The target is a DNA-binding NarL/FixJ family response regulator from Methylobacterium brachiatum, possibly just one domain of it.

Target sequence: MMGPATTGVPNLTAVEVAVLRRAVGGLAEKEIATELGLCRQSVGRHLRRIRNKAGITTLQSRRPLVLLARRLGLEPT

Starting nanobody, numbered sequentially along the chain: QVQLVESGGALVQPGGSLRLSCAASGFTVSSYFLRWYRQAPGKEREWVAGMSDEDGSTSYEDSVKGRFTISRDDARNTVYLQMNSLKPEDTAVYYCNVEGRRPYWGQGTQVTVSS

Backbone model:
């Protein structure tokens, strides 16, 4: 089960985990929005929150998000 | 182990109501992003309703807004979909869904709206 961890990783909500898994799986923000029932603006907001929680300052690359997902043991979708 | 079991699907007349249940085990429903999907014959599965773990807020696909309500019962660890004013186009297999490290789906429950 994946959820908030006590082992020193960012404490992501379940919505944030769902967004992250699709982003690292290669889906564009509009595709993520459609799959999860979120508006596109909400997807962008969740991605910013994920980056903030993880200390990621790069906004133009998904590589730090991929590394984050691997650190958290998340499977791409 | 994570399990989701949907129930409550039935044959109902247009305008009728039905409540679907999704009993969960292996995790606590209040801690997860809960969603209902449906799949009509020959169509792709589509999102219907969701409930955020962040603030409990709910959201709905446009064609079901005002007719369907997602809810949960934490004591029974169960998610519900209340469906009112049912229409023939609501005919589908309905699935509940949660995600952990990967997506988890129930087996689905058949809803048929026909006169």
């Amino acid at each position: 089960m994946m959820g908030p961890a006590t082992t020193g990783v960012p404490n992501l909500t379940a919505v944030e985990v769902a967004v992250l898994r699709r982003a690292v799986g290669g889906l564009a923000e509009k595709e993520i929005a459609t799959e999860l029932g979120l508006c596109r603006q909400s997807v962008g907001r969740h991605l910013r929150r994920i980056r903030n929680k993880a200390g990621i300052t790069t906004l133009q690359s998904r590589r730090p998000l991929v590394l984050l997902a691997r650190r958290l043991g998340l499977e791409p979708t | 182990q994570v399990q989701l079991v949907e129930s409550g699907g039935a044959l109902v007349q247009p305008g009728g109501s039905l409540r679907l249940s999704c009993a969960a085990s292996g995790f606590t429903v209040s801690s997860y992003f809960l969603r209902w999907y449906r799949q009509a014959p020959g169509k792709e599965r589509e999102w219907v309703a969701g409930m955020s773990d962040e603030d409990g807020s709910t959201s709905y696909e446009d064609s079901v807004k005002g007719r369907f309500t997602i809810s949960r019962d934490d004591a029974r660890n169960t998610v519900y979909l209340q469906m009112n004013s049912l229409k023939p186009e609501d005919t589908a297999v309905y699935y509940c869904n949660v995600e952990g490290r990967r997506p988890y789906w129930g087996q689905g429950t058949q809803v048929t709206v026909s006169s």

All structures and binding outcomes described here were computed, and none was measured.

## Mutant 1: F33W and R101M

Let's talk about F33W with R101M, a pair predicted to hurt binding badly. In the binder's CDR1, F33 had packed against target A14, V15, A18 and L36. In CDR3, R101 had used its backbone to hydrogen-bond with target R21 and E75. The mutant could not be placed reliably on the target, and neither change could be blamed individually.

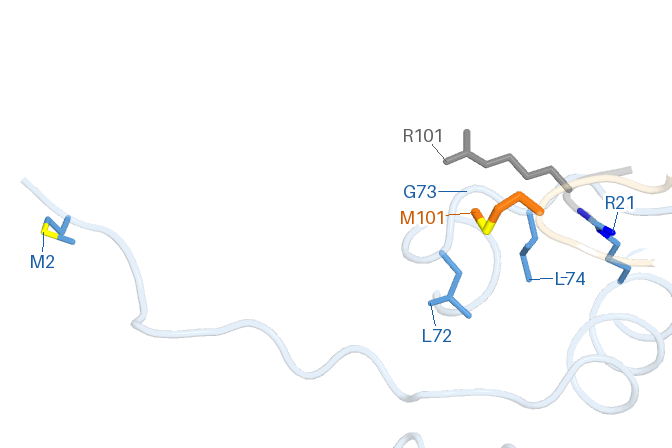
R101M near target R21, L72 and L74, with the old side chain gray, the new one orange and target residues blue. The close-ups each come from a single predicted structure, whose polar contacts are dashed; the discussion ignores those that don't recur across predictions.

## Mutant 2: R101L

The way I see it, R101L was a predicted gain for binding. Leucine kept both backbone hydrogen bonds, while new ones appeared from binder S59 to the backbone of target G37, and from the backbone of binder G100 to target R21. The benefit may have been indirect, since the contacts at 101 itself were unchanged. This mutant became the parent sequence.

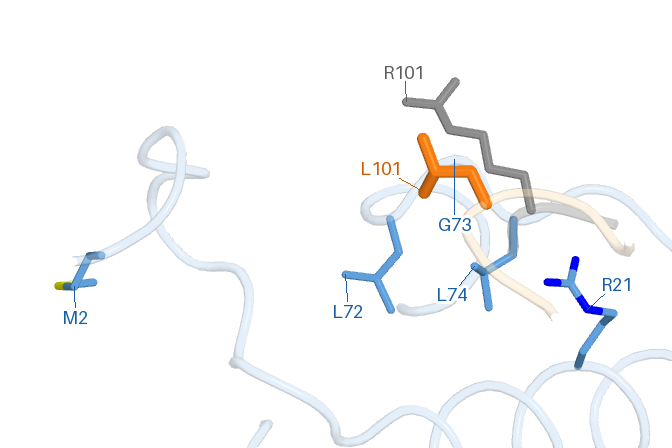
R101L near target R21, L72 and L74.

## Mutant 3: S52N

Given S52N, the binder was expected to bind worse. In CDR2, serine had only grazed target V15, whereas asparagine packed against it. That added contact did not explain the loss, and the change was set aside.

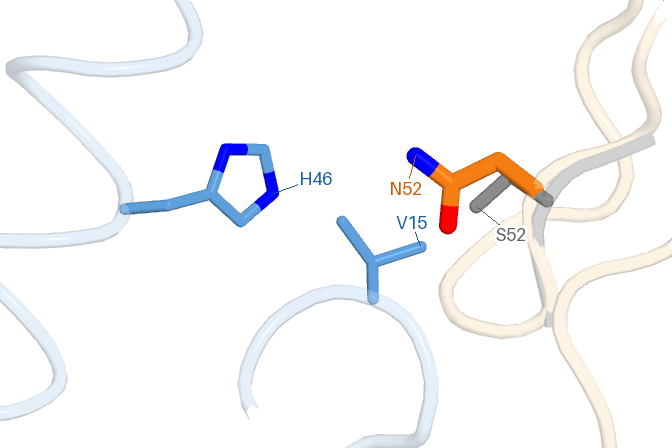
S52N with target V15 and H46.

## Mutant 4: F33W

Next came F33W alone, which was predicted to hurt binding severely. No dependable complex emerged, so tryptophan was enough to account for the first mutant's result. Phenylalanine had rested on the nonpolar side chains of target A14, V15, A18 and L36, and I suspect the larger indole did not fit among them.

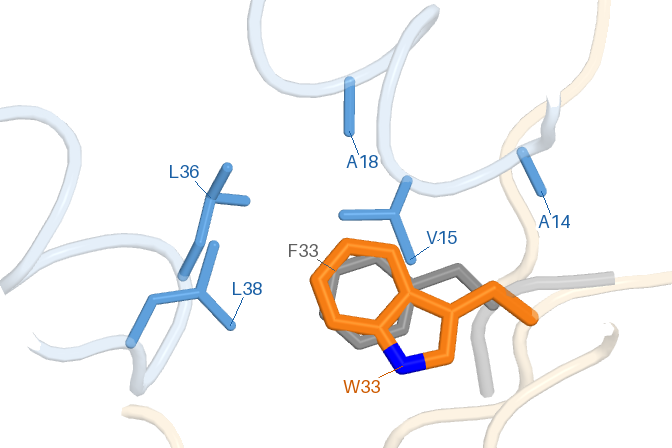
F33W with target A14, V15, A18 and L36.

## Mutant 5: F33Y

As I read it, F33Y was a large predicted loss. Tyrosine adds only a hydroxyl, yet the model no longer settled on a binding mode. The same hydrophobic patch probably had neither room nor a hydrogen-bond partner for that group, so aromaticity alone was not enough.

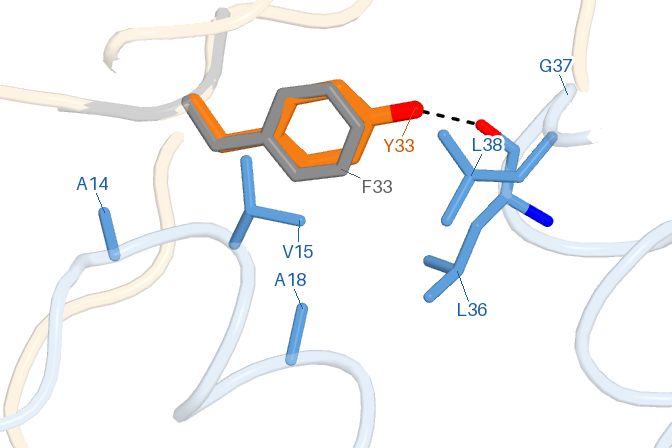
F33Y with target A14, V15, A18 and L36.

## Mutant 6: F33Y and E99K

With F33Y and E99K, the binder was expected to bind far worse. Its position on the target became uncertain. In CDR3, E99 had formed salt bridges with target R21 and R22, which should repel a lysine. But F33Y had done comparable damage alone, so the cost of reversing the charge could not be separated out.

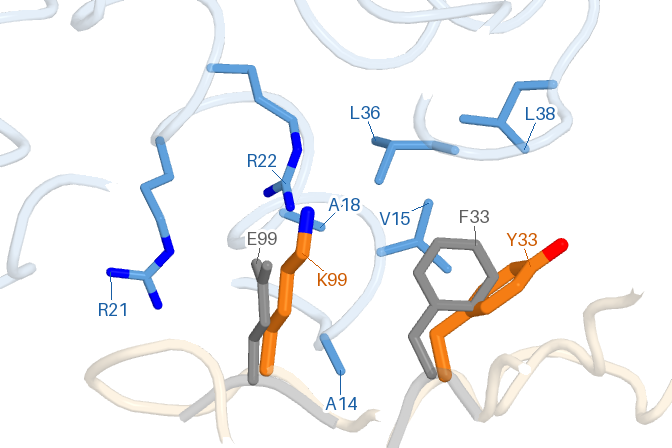
F33Y and E99K laid onto the parent's pose, with target A14, V15, A18, R21, R22 and L36.

## Mutant 7: L101F

Let's turn to L101F, which hurt predicted binding greatly. Leucine, like arginine before it, had allowed backbone hydrogen bonds to target R21 and E75, but phenylalanine gave no credible complex. A broad, rigid ring may have been harder to accommodate there than either nonaromatic chain. The parent sequence kept L101.

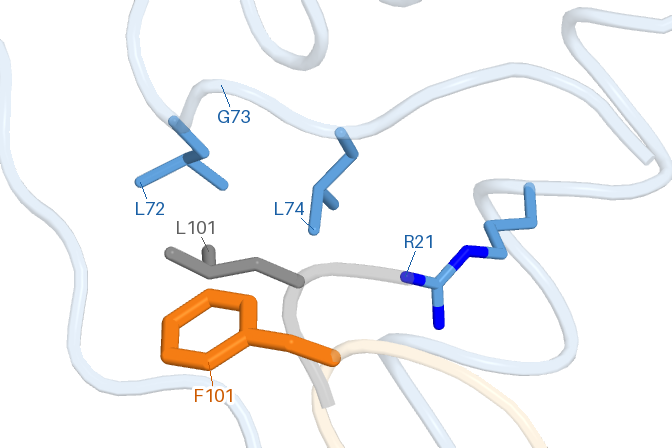
L101F near target R21, L72 and L74.

## Mutant 8: Y32H

To my eye, Y32H was a non-event for predicted binding. Either ring at this CDR1 position only brushed target A14, suggesting a peripheral role. Binder E99 gained packing against target A18, and binder P103 against target R21, without a net benefit. The change was not kept.

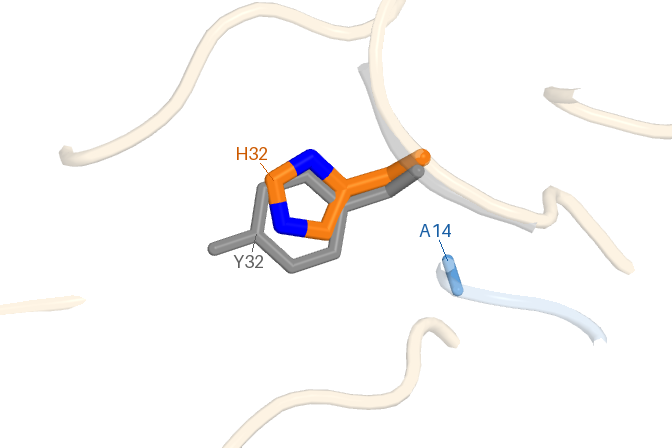
Y32H beside target A14.

## Mutant 9: S59G

Given S59G, the binder was likely to bind worse, according to the model. The CDR2 serine had hydrogen-bonded to the backbone of target G37, and glycine made no lasting contact. Losing that hydroxyl was the simplest explanation, though extra backbone flexibility may have contributed. S59 stayed.

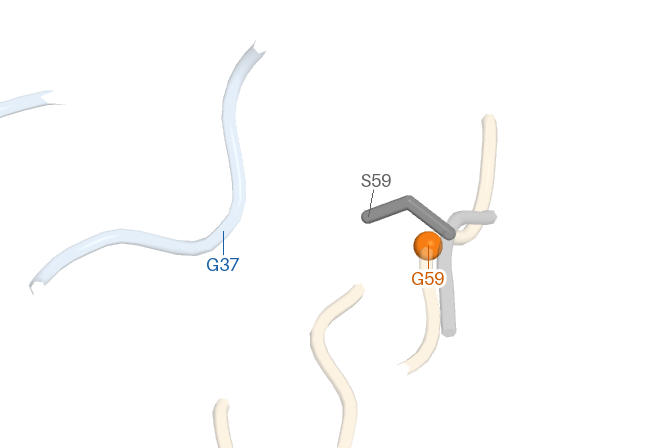
S59G beside target G37.

## Mutant 10: F33P and S52T

Consider F33P with S52T, which was predicted to hurt binding heavily. The mutant had no well-defined placement. Proline removed the ring that had covered target A14, V15, A18 and L36, and would also constrain the CDR1 backbone, whereas S52 had scarcely reached target V15. I suspect the proline, but this pair could not establish that.

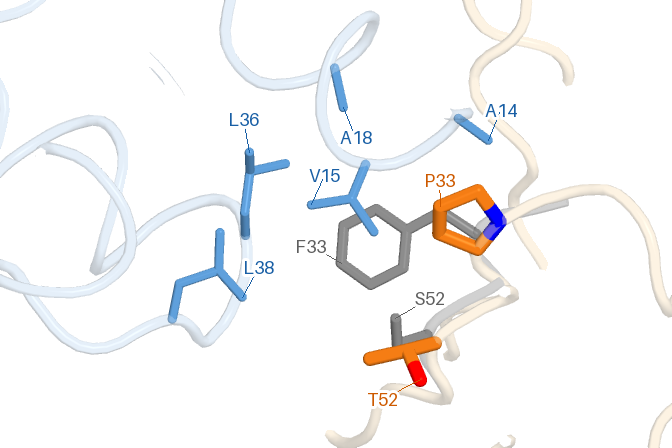
F33P and S52T laid onto the parent's pose, with target A14, V15, A18 and L36.

## Mutant 11: S52N and P103I

The way I see it, S52N with P103I was a large predicted gain. In CDR3, proline had only skimmed target R21 and P76, while isoleucine packed against target R21 and T77. Binder N52 again packed on target V15. Since S52N alone had hurt this same parent sequence, P103I probably drove the gain, alone or in cooperation with it. Its branched side chain could plausibly lie along the aliphatic stem of the target arginine.

The surroundings shifted too. Binder E99 gained packing on target A18, and binder L101 on target V17, although L101 lost its backbone bond to target E75. Binder W47 and E54 lost their packing on target L36 and V15, respectively. Both changes entered the parent sequence.

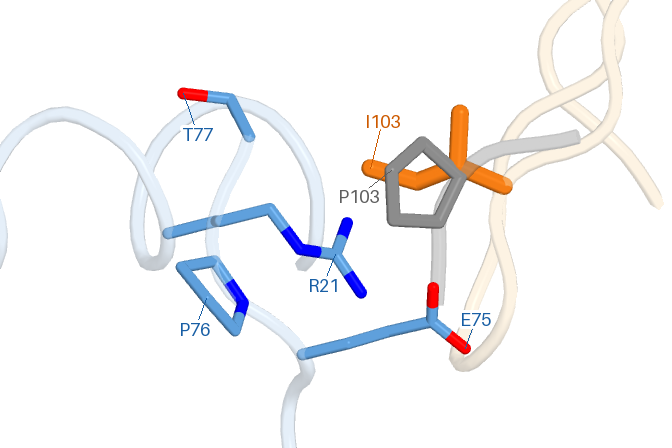
P103I with target R21, E75, P76 and T77.

## Mutant 12: R102K

With R102K, the binder was expected to bind much as before. The CDR3 arginine had formed a salt bridge with target E75, while lysine merely grazed target R21. Binder I103 lost its packing on target T77, and binder W47 regained target L36. The salt bridge thus seemed dispensable, but the parent sequence kept R102.

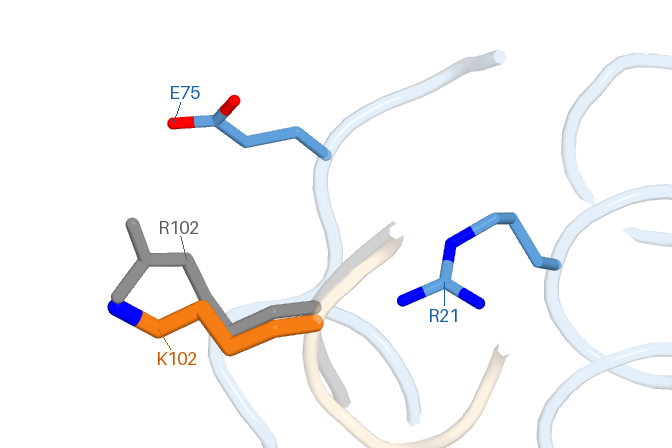
R102K with target R21 and E75.

## Mutant 13: N52T

Let's talk about N52T, which left predicted binding essentially unchanged. Threonine packed on target V15 as asparagine had, so the amide appeared unnecessary. Binder W47 and E54 recovered their packing on target L36 and V15 to no clear advantage, and N52 stayed.

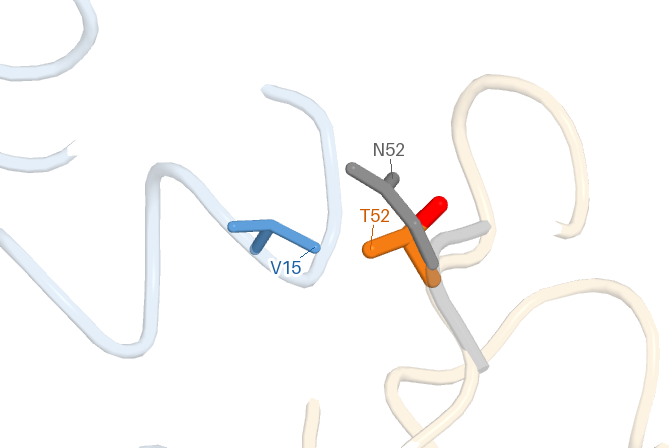
N52T beside target V15.

## Mutant 14: S31R

As I read it, S31R was neutral in the prediction. Both side chains at this CDR1 position made only glancing contact with target A14. The added length and charge apparently found no partner, and the change was not adopted.

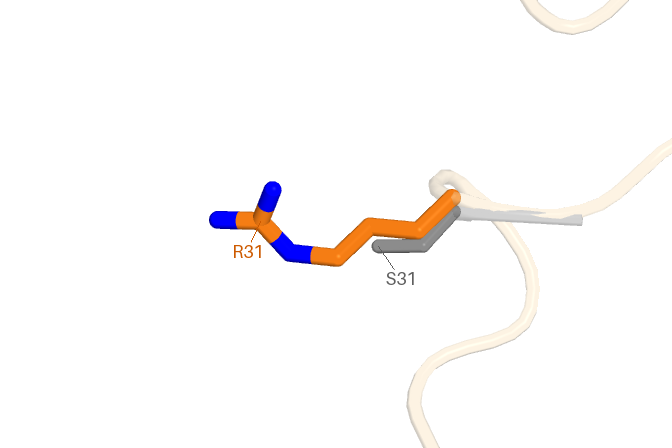
S31R, with no target residue close enough to be drawn.

## Mutant 15: E99N

Given E99N, the binder was expected to bind far worse. Glutamate had packed on target A18 and paired with target R21 and R22, and without it no reliable complex formed in the model. Asparagine is shorter and neutral, so it presumably could not bridge the two arginines. This fitted the earlier E99K result, now with F33 intact. E99 was retained.

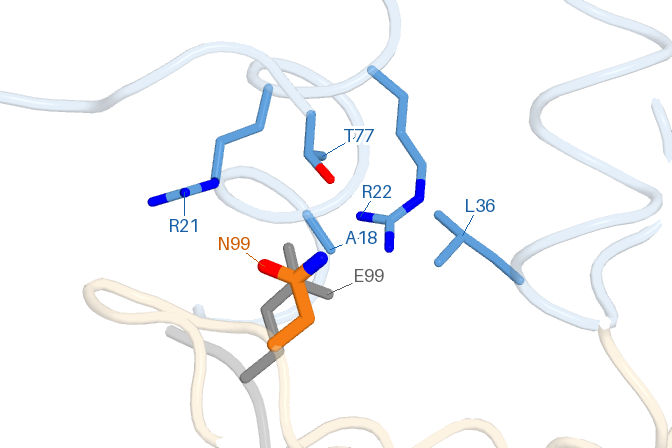
E99N with target A18, R21 and R22.

## Mutant 16: T58E and L101R

Now take T58E with L101R, which made little difference to predicted binding. Neither residue at 58, in CDR2, held a contact with the target. Arginine at 101 kept the backbone bond to target R21 but gave up leucine's packing on target V17 and L74. Binder W47 gained packing on target L36, and binder R102 on target E75, perhaps in compensation. Leucine's earlier advantage may have depended on context, though T58E clouded the comparison. Neither change was kept.

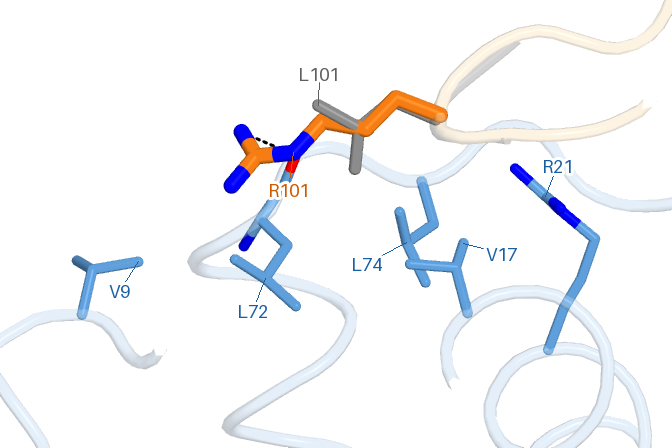
L101R with target V17, R21, L72 and L74.

## The resulting design

The best design was mutant 11, carrying S52N, R101L and P103I. It was predicted to bind far better than the starting nanobody, with a confidently modelled interface.

Final sequence: QVQLVESGGALVQPGGSLRLSCAASGFTVSSYFLRWYRQAPGKEREWVAGMNDEDGSTSYEDSVKGRFTISRDDARNTVYLQMNSLKPEDTAVYYCNVEGLRIYWGQGTQVTVSS

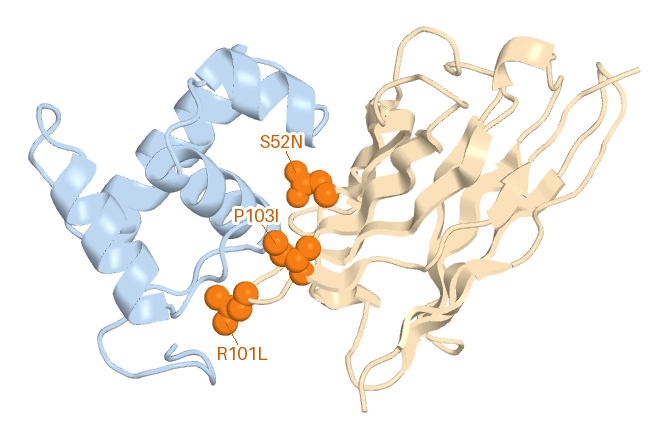
The whole final complex, with the target pale blue, the binder pale orange and side chains that differ from the start as orange spheres.

The predictions favored two binder anchors: phenylalanine at 33, on the target's hydrophobic A14, V15, A18 and L36, and glutamate at 99, paired with target R21 and R22. They also favored a serine at 59 to reach the backbone of target G37, and aliphatic side chains in CDR3, with isoleucine at 103 against target R21 and T77 and, less decisively, leucine at 101 against target V17 and L74.

Other contacts persisted but were never varied. Binder D53 and Y37 hydrogen-bonded to the target backbone, at A14 and V15 and at E35 respectively, and binder E54 engaged target T13, H46 and R49. Binder positions 31, 32, 58 and 102 tolerated the changes tried, while the effect at 52 depended on context. The predictions argued against a larger or more polar ring at 33, loss of the acid at 99, phenylalanine at 101 and glycine at 59.